The binder, a nanobody, covers a mixed surface on a peptidase M48 domain-containing protein from Paenibacillus: a helical face with acidic and nonpolar side chains, a short stretch of strand, and a glycine-rich loop that carries an arginine.

Target sequence: MNRTIAKQIFGELVARTGSLVTVSIRGRFPGGRNVGGKYSMNDHCITMYLDEIKKQCLNIFGSLERYEEVLGIVFAHELGHSADIHLAALSDRYDMCEDELERKKIALLIEENAWHYAEEILTEADQSVLQTMIYVSLQSYREAIAQDIA

Starting nanobody: DVQLVESGGGLVQAGGSLRVSCAASGRTFSIFVMGWFRQAPGKEREFVAAIKWRTGRTYYADSVKGRFTISRDSAKNTVYLQMNSLKPEDTAVYYCAADNSIYYLPDPNMDGAEYWGQGTQVTVSS

Here is the predicted structure of the unmutated complex.
Amino acid sequence: MNRTIAKQIFGELVARTGSLVTVSIRGRFPGGRNVGGKYSMNDHCITMYLDEIKKQCLNIFGSLERYEEVLGIVFAHELGHSADIHLAALSDRYDMCEDELERKKIALLIEENAWHYAEEILTEADQSVLQTMIYVSLQSYREAIAQDIA
Amino acid sequence: DVQLVESGGGLVQAGGSLRVSCAASGRTFSIFVMGWFRQAPGKEREFVAAIKWRTGRTYYADSVKGRFTISRDSAKNTVYLQMNSLKPEDTAVYYCAADNSIYYLPDPNMDGAEYWGQGTQVTVSS
């Protein structure tokens, strides 16, 4: 695992945005899910799981050729959560809501907000790569809502 | 960092009740969610219950729903697991877990929890 390149990519985005997040870099997510990154609201910290991101890159693009682009895209998404001034309120609304369709819509909104931010800060990103990542990320959220409406 | 200490385990007869506790200390302001896992001999550790710290929203594994209740005392930084209608298959070491930020939707499974206690033994005899 090459953490030096990852640190450079993340550091550039932090500098570009003026963010005050702290960044933690790890290999594997300790649970059983394929989690590339997470934002910890109370600590204002982003944790990146480089081995999981490699798996995502292989699964989506068939090789690691796009790995550095994917690193930046996943990190920009987590920066989006860190910059979302509505995140705490949306999370509380999700927890307090009893309507499952509304809960699914709130979950989608949280992820869409993070991706909109990522799109704004990744001005030079390959749009094919970026839009593929967004589509894959949001697919299950949108399918869950569509099933309830149908 | 956060330290978690479980207490309240023991031996109880089938159909009985037991309450286990987990006290958090250290940087407890960072806790977003706390919960319980259990591990029987020769089996993988499994999720039991979780509680979101700020909202109090609770989550349960299907195998314990209706029998177990998780609750919290925010002033004491303590989470409780009230276990009723206990069965021999509930016999396990019960582990407390905490994580500093989980906003995962849908329900948290805490599989990536950063902080763990040493566990407390619960034994249910027939």

Residues are numbered sequentially along each chain, not by an antibody scheme. The structures and the effect of every substitution are computed predictions, not measurements.

The first step changes the binder's phenylalanine 29 to serine in CDR1 and proline 106 to methionine in CDR3. The phenylalanine only grazes target Asn42 and Asp43, and the proline hardly reaches target Tyr94. Predicted affinity is higher, and both substitutions are carried forward. Ser29 makes a backbone hydrogen bond to target Asn42, while Met106 lies against target Tyr94 and Ala107. Binder Asp107 and Asn109 also pick up contacts with target Arg33. The longer methionine plausibly covers nonpolar surface that proline leaves open, but the two substitutions cannot be credited separately.

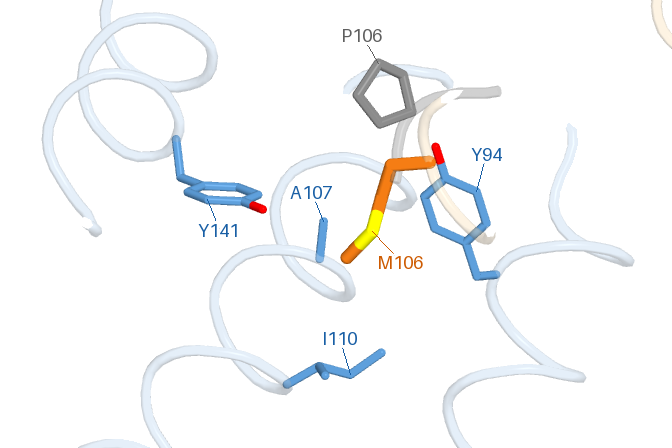
Proline 106 to methionine, with the old side chain gray, the new one orange, and target Tyr94, Ala107, Ile110 and Tyr141 blue. In every panel, a dashed line is a polar contact in that particular model; the discussion ignores those that don't recur across predictions.

Next door, leucine 105 to phenylalanine replaces a side chain that rests on target Ser91 and Tyr94. Against the best design so far, predicted affinity is lower, so leucine stays. The ring keeps Tyr94 and reaches target Ile110 but gives up Ser91. A flat, rigid ring may fit this helical surface less well than a branched aliphatic group.

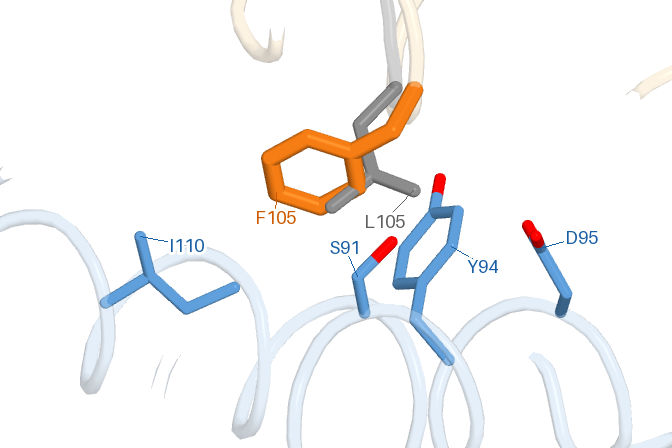
Leucine 105 to phenylalanine, with target Ser91, Tyr94, Asp95 and Ile110.

In CDR2, lysine 52 to asparagine alters a residue that leans on target Asp95 and forms a salt bridge with it. Predicted affinity is far lower, and the substitution is dropped. Asparagine still touches Asp95 and hydrogen-bonds to it, as binder Tyr59 now does too. Neutral hydrogen bonds are apparently a poor replacement for a positive charge beside this carboxylate.

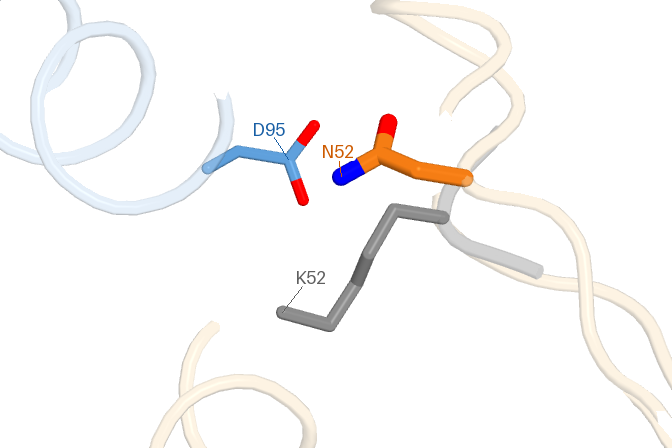
Lysine 52 to asparagine, beside target Asp95.

Serine 30 to proline changes a CDR1 residue whose backbone hydrogen-bonds to target Asn42. The result is lower predicted affinity, so serine remains. That bond survives, but the backbone bond from binder Asn100 to target Ser40 is lost. Proline may restrict the loop in a way that disturbs its neighbours, though the local contacts offer no clear explanation.

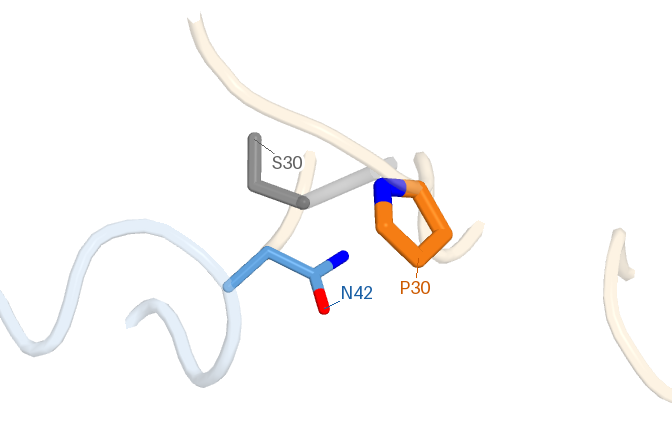
Serine 30 to proline near target Asn42, with the old binder laid onto the new pose.

Another step combines phenylalanine 32 to asparagine in CDR1 with arginine 54 to serine in CDR2. The phenylalanine sits against target Met41, and the arginine forms a salt bridge with target Asp92. This pair has far lower predicted affinity and is discarded. Neither new residue holds a steady contact, the nanobody shifts, and binder Thr55 and Ser101 lose hydrogen bonds to the target. A hydrophobic contact and a charge pair vanish together, so either loss, or both, could be responsible.

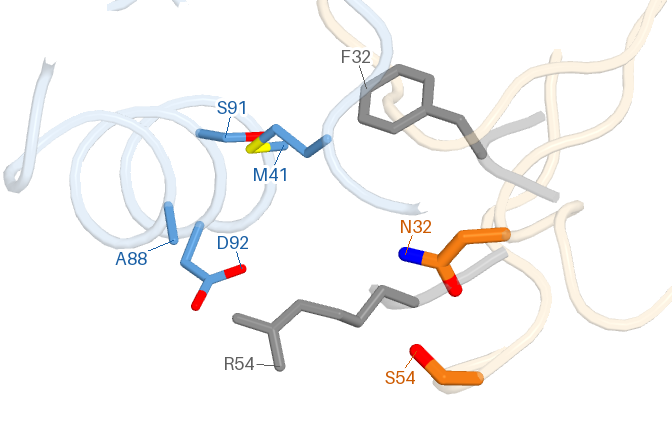
Phenylalanine 32 to asparagine and arginine 54 to serine, with target Met41, Ala88, Ser91 and Asp92.

Threonine 55 to glutamine in CDR2 comes together with aspartate 99 to valine in CDR3. The threonine nestles against target Asp92 and Asp95, hydrogen-bonding to the latter, and the aspartate pairs with target Lys38. Predicted affinity comes out far lower, and neither is kept. The nanobody can no longer be placed with confidence, so there are no new contacts to read. Losing the charge pair and crowding the threonine's site are both possible causes.

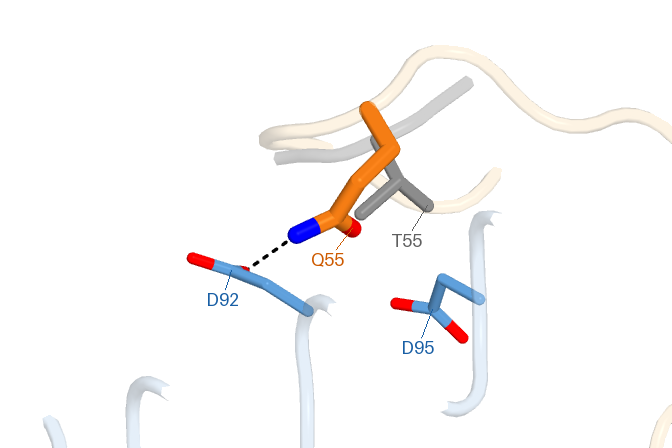
Threonine 55 to glutamine, with target Asp92 and Asp95.

Within CDR3, tyrosine 104 to histidine accompanies aspartate 111 to asparagine. The tyrosine just brushes target Phe29 and Arg33, while the aspartate forms a salt bridge with that arginine. Predicted affinity is lower, and both are set aside. His104 has no stable partner, and Asn111 lies against target Gly31 and Arg33, hydrogen-bonding to the glycine's backbone. The missing salt bridge is a reasonable suspect, although the histidine may contribute.

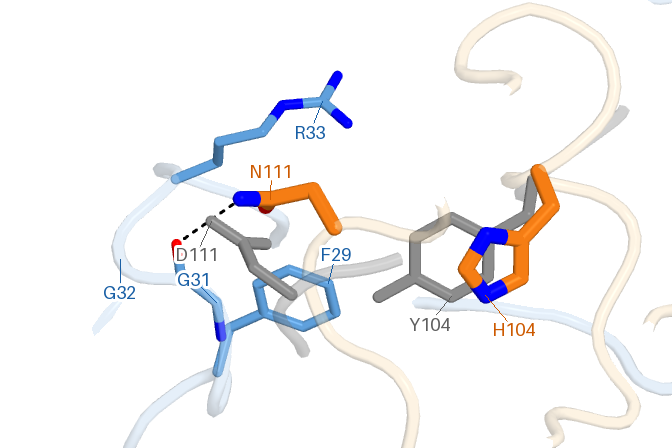
Aspartate 111 to asparagine and tyrosine 104 to histidine, with target Phe29, Gly31, Gly32 and Arg33.

Methionine 106 to lysine revisits the CDR3 side chain lying on target Tyr94 and Ala107. Predicted affinity is essentially unchanged, and methionine stays. Lysine keeps Tyr94 and trades Ala107 for target Tyr141. Its long hydrocarbon stem can probably stand in for methionine, suggesting that reach matters more here than the group at the tip.

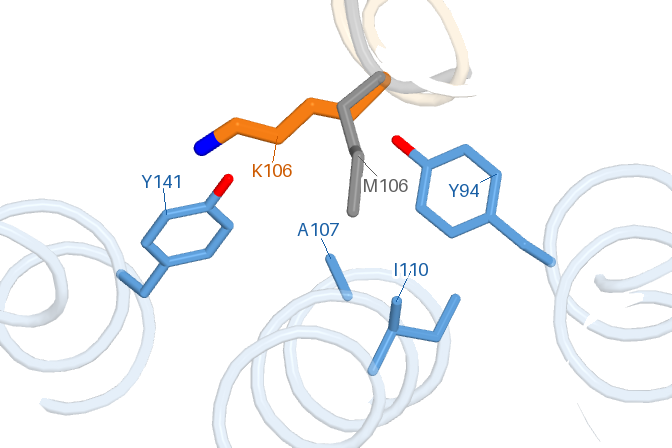
Methionine 106 to lysine, among target Tyr94, Ala107, Ile110 and Tyr141.

Arginine 54 to tyrosine changes the CDR2 partner of target Asp92, this time alone. With far lower predicted affinity, the variant is rejected. No reliable arrangement of the complex emerges. Tyrosine, like the earlier serine, lacks a positive charge, so both results are consistent with this salt bridge helping to anchor the nanobody.

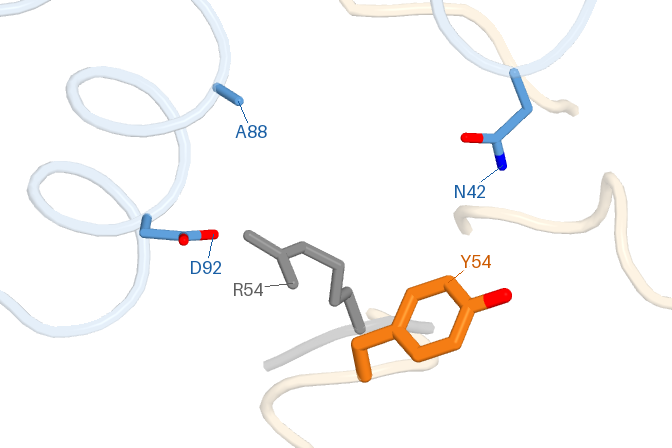
Arginine 54 to tyrosine, with target Asn42, Ala88 and Asp92.

Leucine 105 to tryptophan puts a larger side chain where leucine meets target Ser91 and Tyr94. Predicted affinity is lower, leaving leucine in place. Tryptophan contacts target Tyr94 and Ile110 and adds a backbone hydrogen bond to Tyr94, but binder Ser101 and Ile102 both lose their hydrogen bonds to the backbone of target Tyr39. Accommodating the indole seems to pull CDR3 away from the target strand.

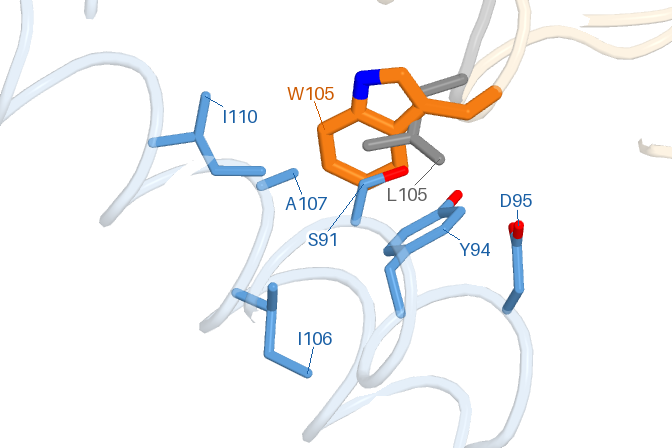
Leucine 105 to tryptophan, with target Ser91, Tyr94, Asp95, Ile106, Ala107 and Ile110.

Leucine 105 to alanine instead shortens the side chain facing target Ser91 and Tyr94. Here too predicted affinity is lower, and leucine is retained. Alanine only skims those two residues and target Asp95, presumably leaving the surface underfilled. With both aromatic variants also losing ground, the site appears to prefer leucine's intermediate size and shape.

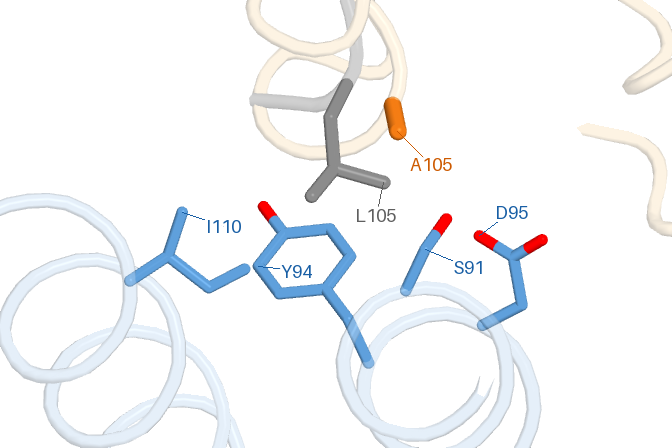
Leucine 105 to alanine, with target Ser91, Tyr94, Asp95 and Ile110.

Phenylalanine 32 to tyrosine adds a hydroxyl to the CDR1 ring that sits on target Met41. This gives higher predicted affinity and becomes the best design so far. The ring keeps Met41 and gains a hydrogen bond to target Ser91; elsewhere, binder Tyr103 settles against target Arg33 and binder Leu105 against target Ala107. The likely benefit is a polar contact added without sacrificing the hydrophobic one.

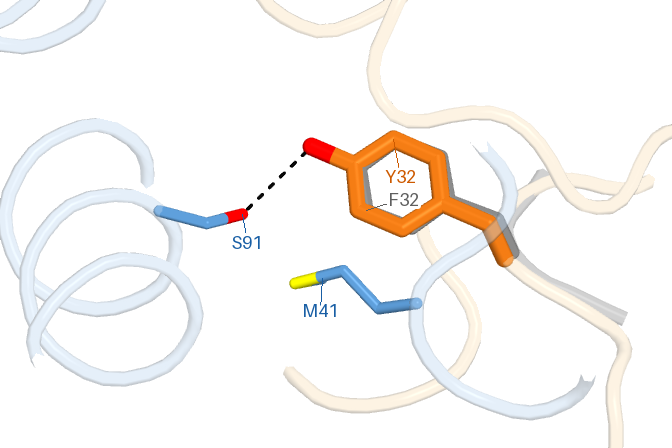
Phenylalanine 32 to tyrosine, with target Met41 and Ser91.

Serine 101 to leucine replaces a CDR3 residue that touches target Lys38 and hydrogen-bonds to the backbone of target Tyr39. Predicted affinity is far lower, so serine stays. Leucine still touches Lys38 but cannot make that bond. Binder Ile102 also loses target Leu87, and binder Tyr103 loses target Arg33 and Val35. A small hydroxyl side chain probably lets this whole segment sit close to the strand.

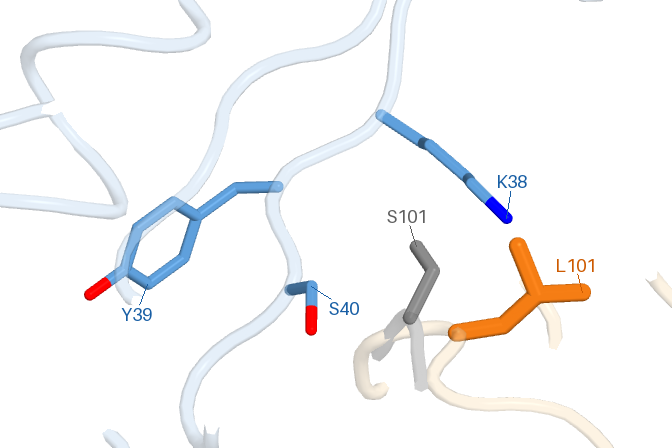
Serine 101 to leucine, beside target Lys38, Tyr39 and Ser40.

Further along CDR3, asparagine 109 to aspartate is paired with glycine 112 to threonine. The asparagine makes a backbone hydrogen bond to target Arg33, and the glycine lightly touches target Phe29, Pro30, Gly31 and Lys38. Together they give far lower predicted affinity and are not adopted. Asp109 scarcely meets Arg33, while Thr112 presses against it, and binder Arg54 and Thr55 lose their packing against target Asp92. Bulk in place of glycine may disturb how the nanobody sits, but this step does not separate the two substitutions.

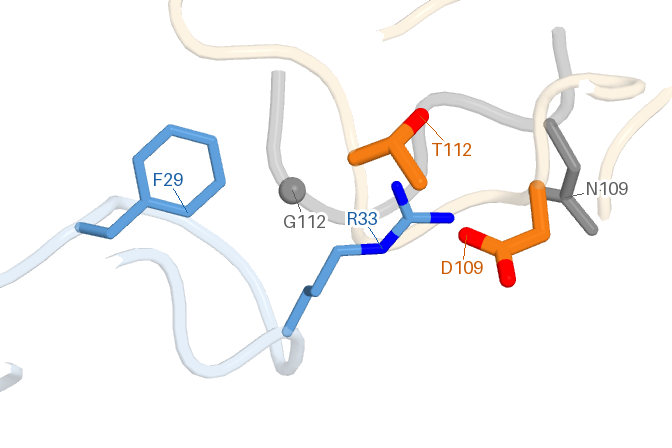
Glycine 112 to threonine and asparagine 109 to aspartate near target Phe29 and Arg33, with the old binder laid onto the new pose.

Tyrosine 103 to arginine exchanges a CDR3 ring that lies on target Arg33 and Val35. Predicted affinity ends up lower, and tyrosine is kept. The new arginine contacts target Phe29, Val35 and Lys38, but brings its positive charge close to Arg33. Repulsion in this basic region may outweigh the added packing.

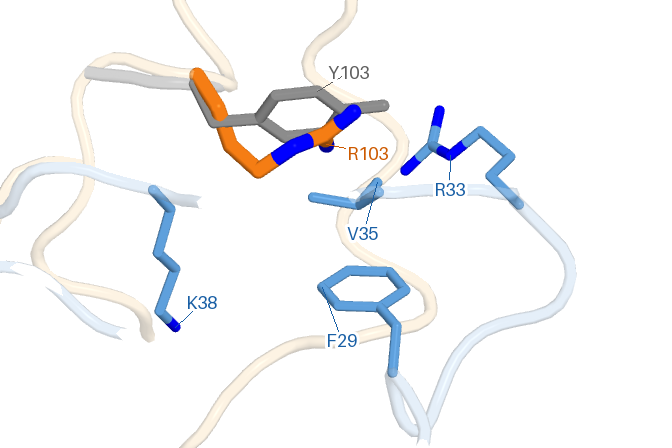
Tyrosine 103 to arginine, with target Phe29, Arg33, Val35 and Lys38.

Glycine 112 to aspartate changes only the residue that skirts Phe29, Pro30 and Gly31 of the target loop, and target Lys38. Far lower predicted affinity follows, so glycine remains. The aspartate rests on Phe29 and Pro30 and even forms a salt bridge with target Arg33, so the contacts do not explain the loss. Taken with the threonine variant, this hints that the turn needs glycine's small size or backbone freedom.

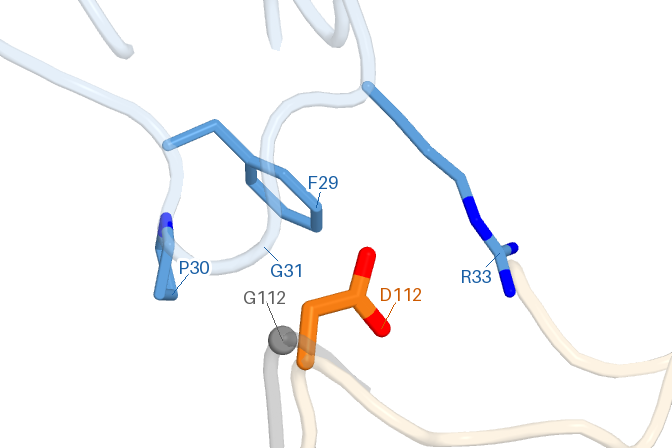
Glycine 112 to aspartate, with target Phe29, Pro30, Gly31 and Arg33.

Aspartate 107 to leucine replaces a CDR3 residue that forms a salt bridge with target Arg33. Predicted affinity is higher, and the substitution is kept. Leucine finds no lasting target contact, and binder Tyr103 and Asn109 also let go of Arg33, while binder Glu114 gains a salt bridge with target Lys38. Releasing the arginine may let the loop settle more favorably, but the contacts alone do not account for the gain.

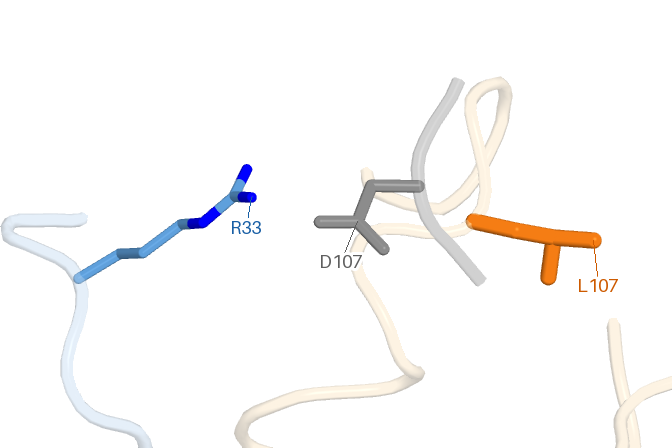
Aspartate 107 to leucine, near target Arg33.

The best design overall therefore carries phenylalanine 29 to serine, phenylalanine 32 to tyrosine, proline 106 to methionine and aspartate 107 to leucine. Its predicted affinity is far higher than that of the starting nanobody, and its interface is modelled with confidence.

Final nanobody: DVQLVESGGGLVQAGGSLRVSCAASGRTSSIYVMGWFRQAPGKEREFVAAIKWRTGRTYYADSVKGRFTISRDSAKNTVYLQMNSLKPEDTAVYYCAADNSIYYLMLPNMDGAEYWGQGTQVTVSS

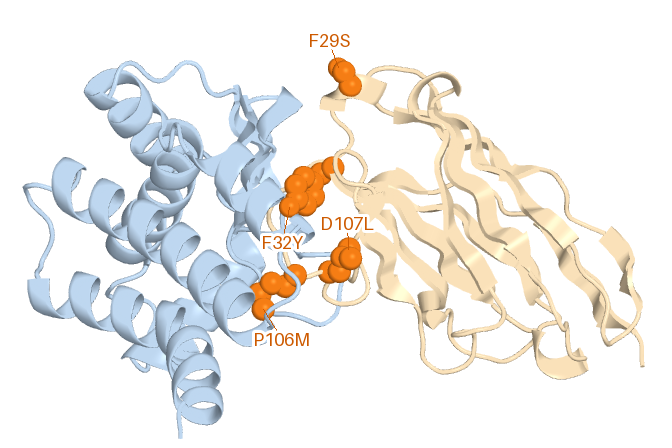
The whole final complex, with the target pale blue, the binder pale orange, and side chains that differ from the start as orange spheres.

Against the target's acidic helix, the predictions favor positive charge in CDR2: Lys52 for target Asp95 and Arg54 for target Asp92, with binder Thr55 touching both aspartates. Beside these they favor a tyrosine at binder position 32, covering target Met41 while hydrogen-bonding to target Ser91. The patch around target Tyr94 suits a medium aliphatic side chain at binder position 105 and accepts a long, flexible one at 106, either methionine or lysine.

Along the target strand, the favored binder has a small hydrogen-bonding residue at 101, next to Ile102, which pairs with the backbone of target Tyr39. Binder Asp99 and Glu114 meet target Lys38, Glu114 also reaches target Arg26, and binder Asp111 hydrogen-bonds to the backbone of the glycine-rich loop. Glycine is preferred at binder position 112, and leucine over aspartate at 107.

The predictions argue against neutralizing the CDR2 charges, placing an aromatic ring or alanine at 105, adding bulk at 101 or 112, and putting proline at 30 or arginine at 103. Nor do they reward every salt bridge: target Arg33 gains one in a design with far lower predicted affinity and loses one in the best design.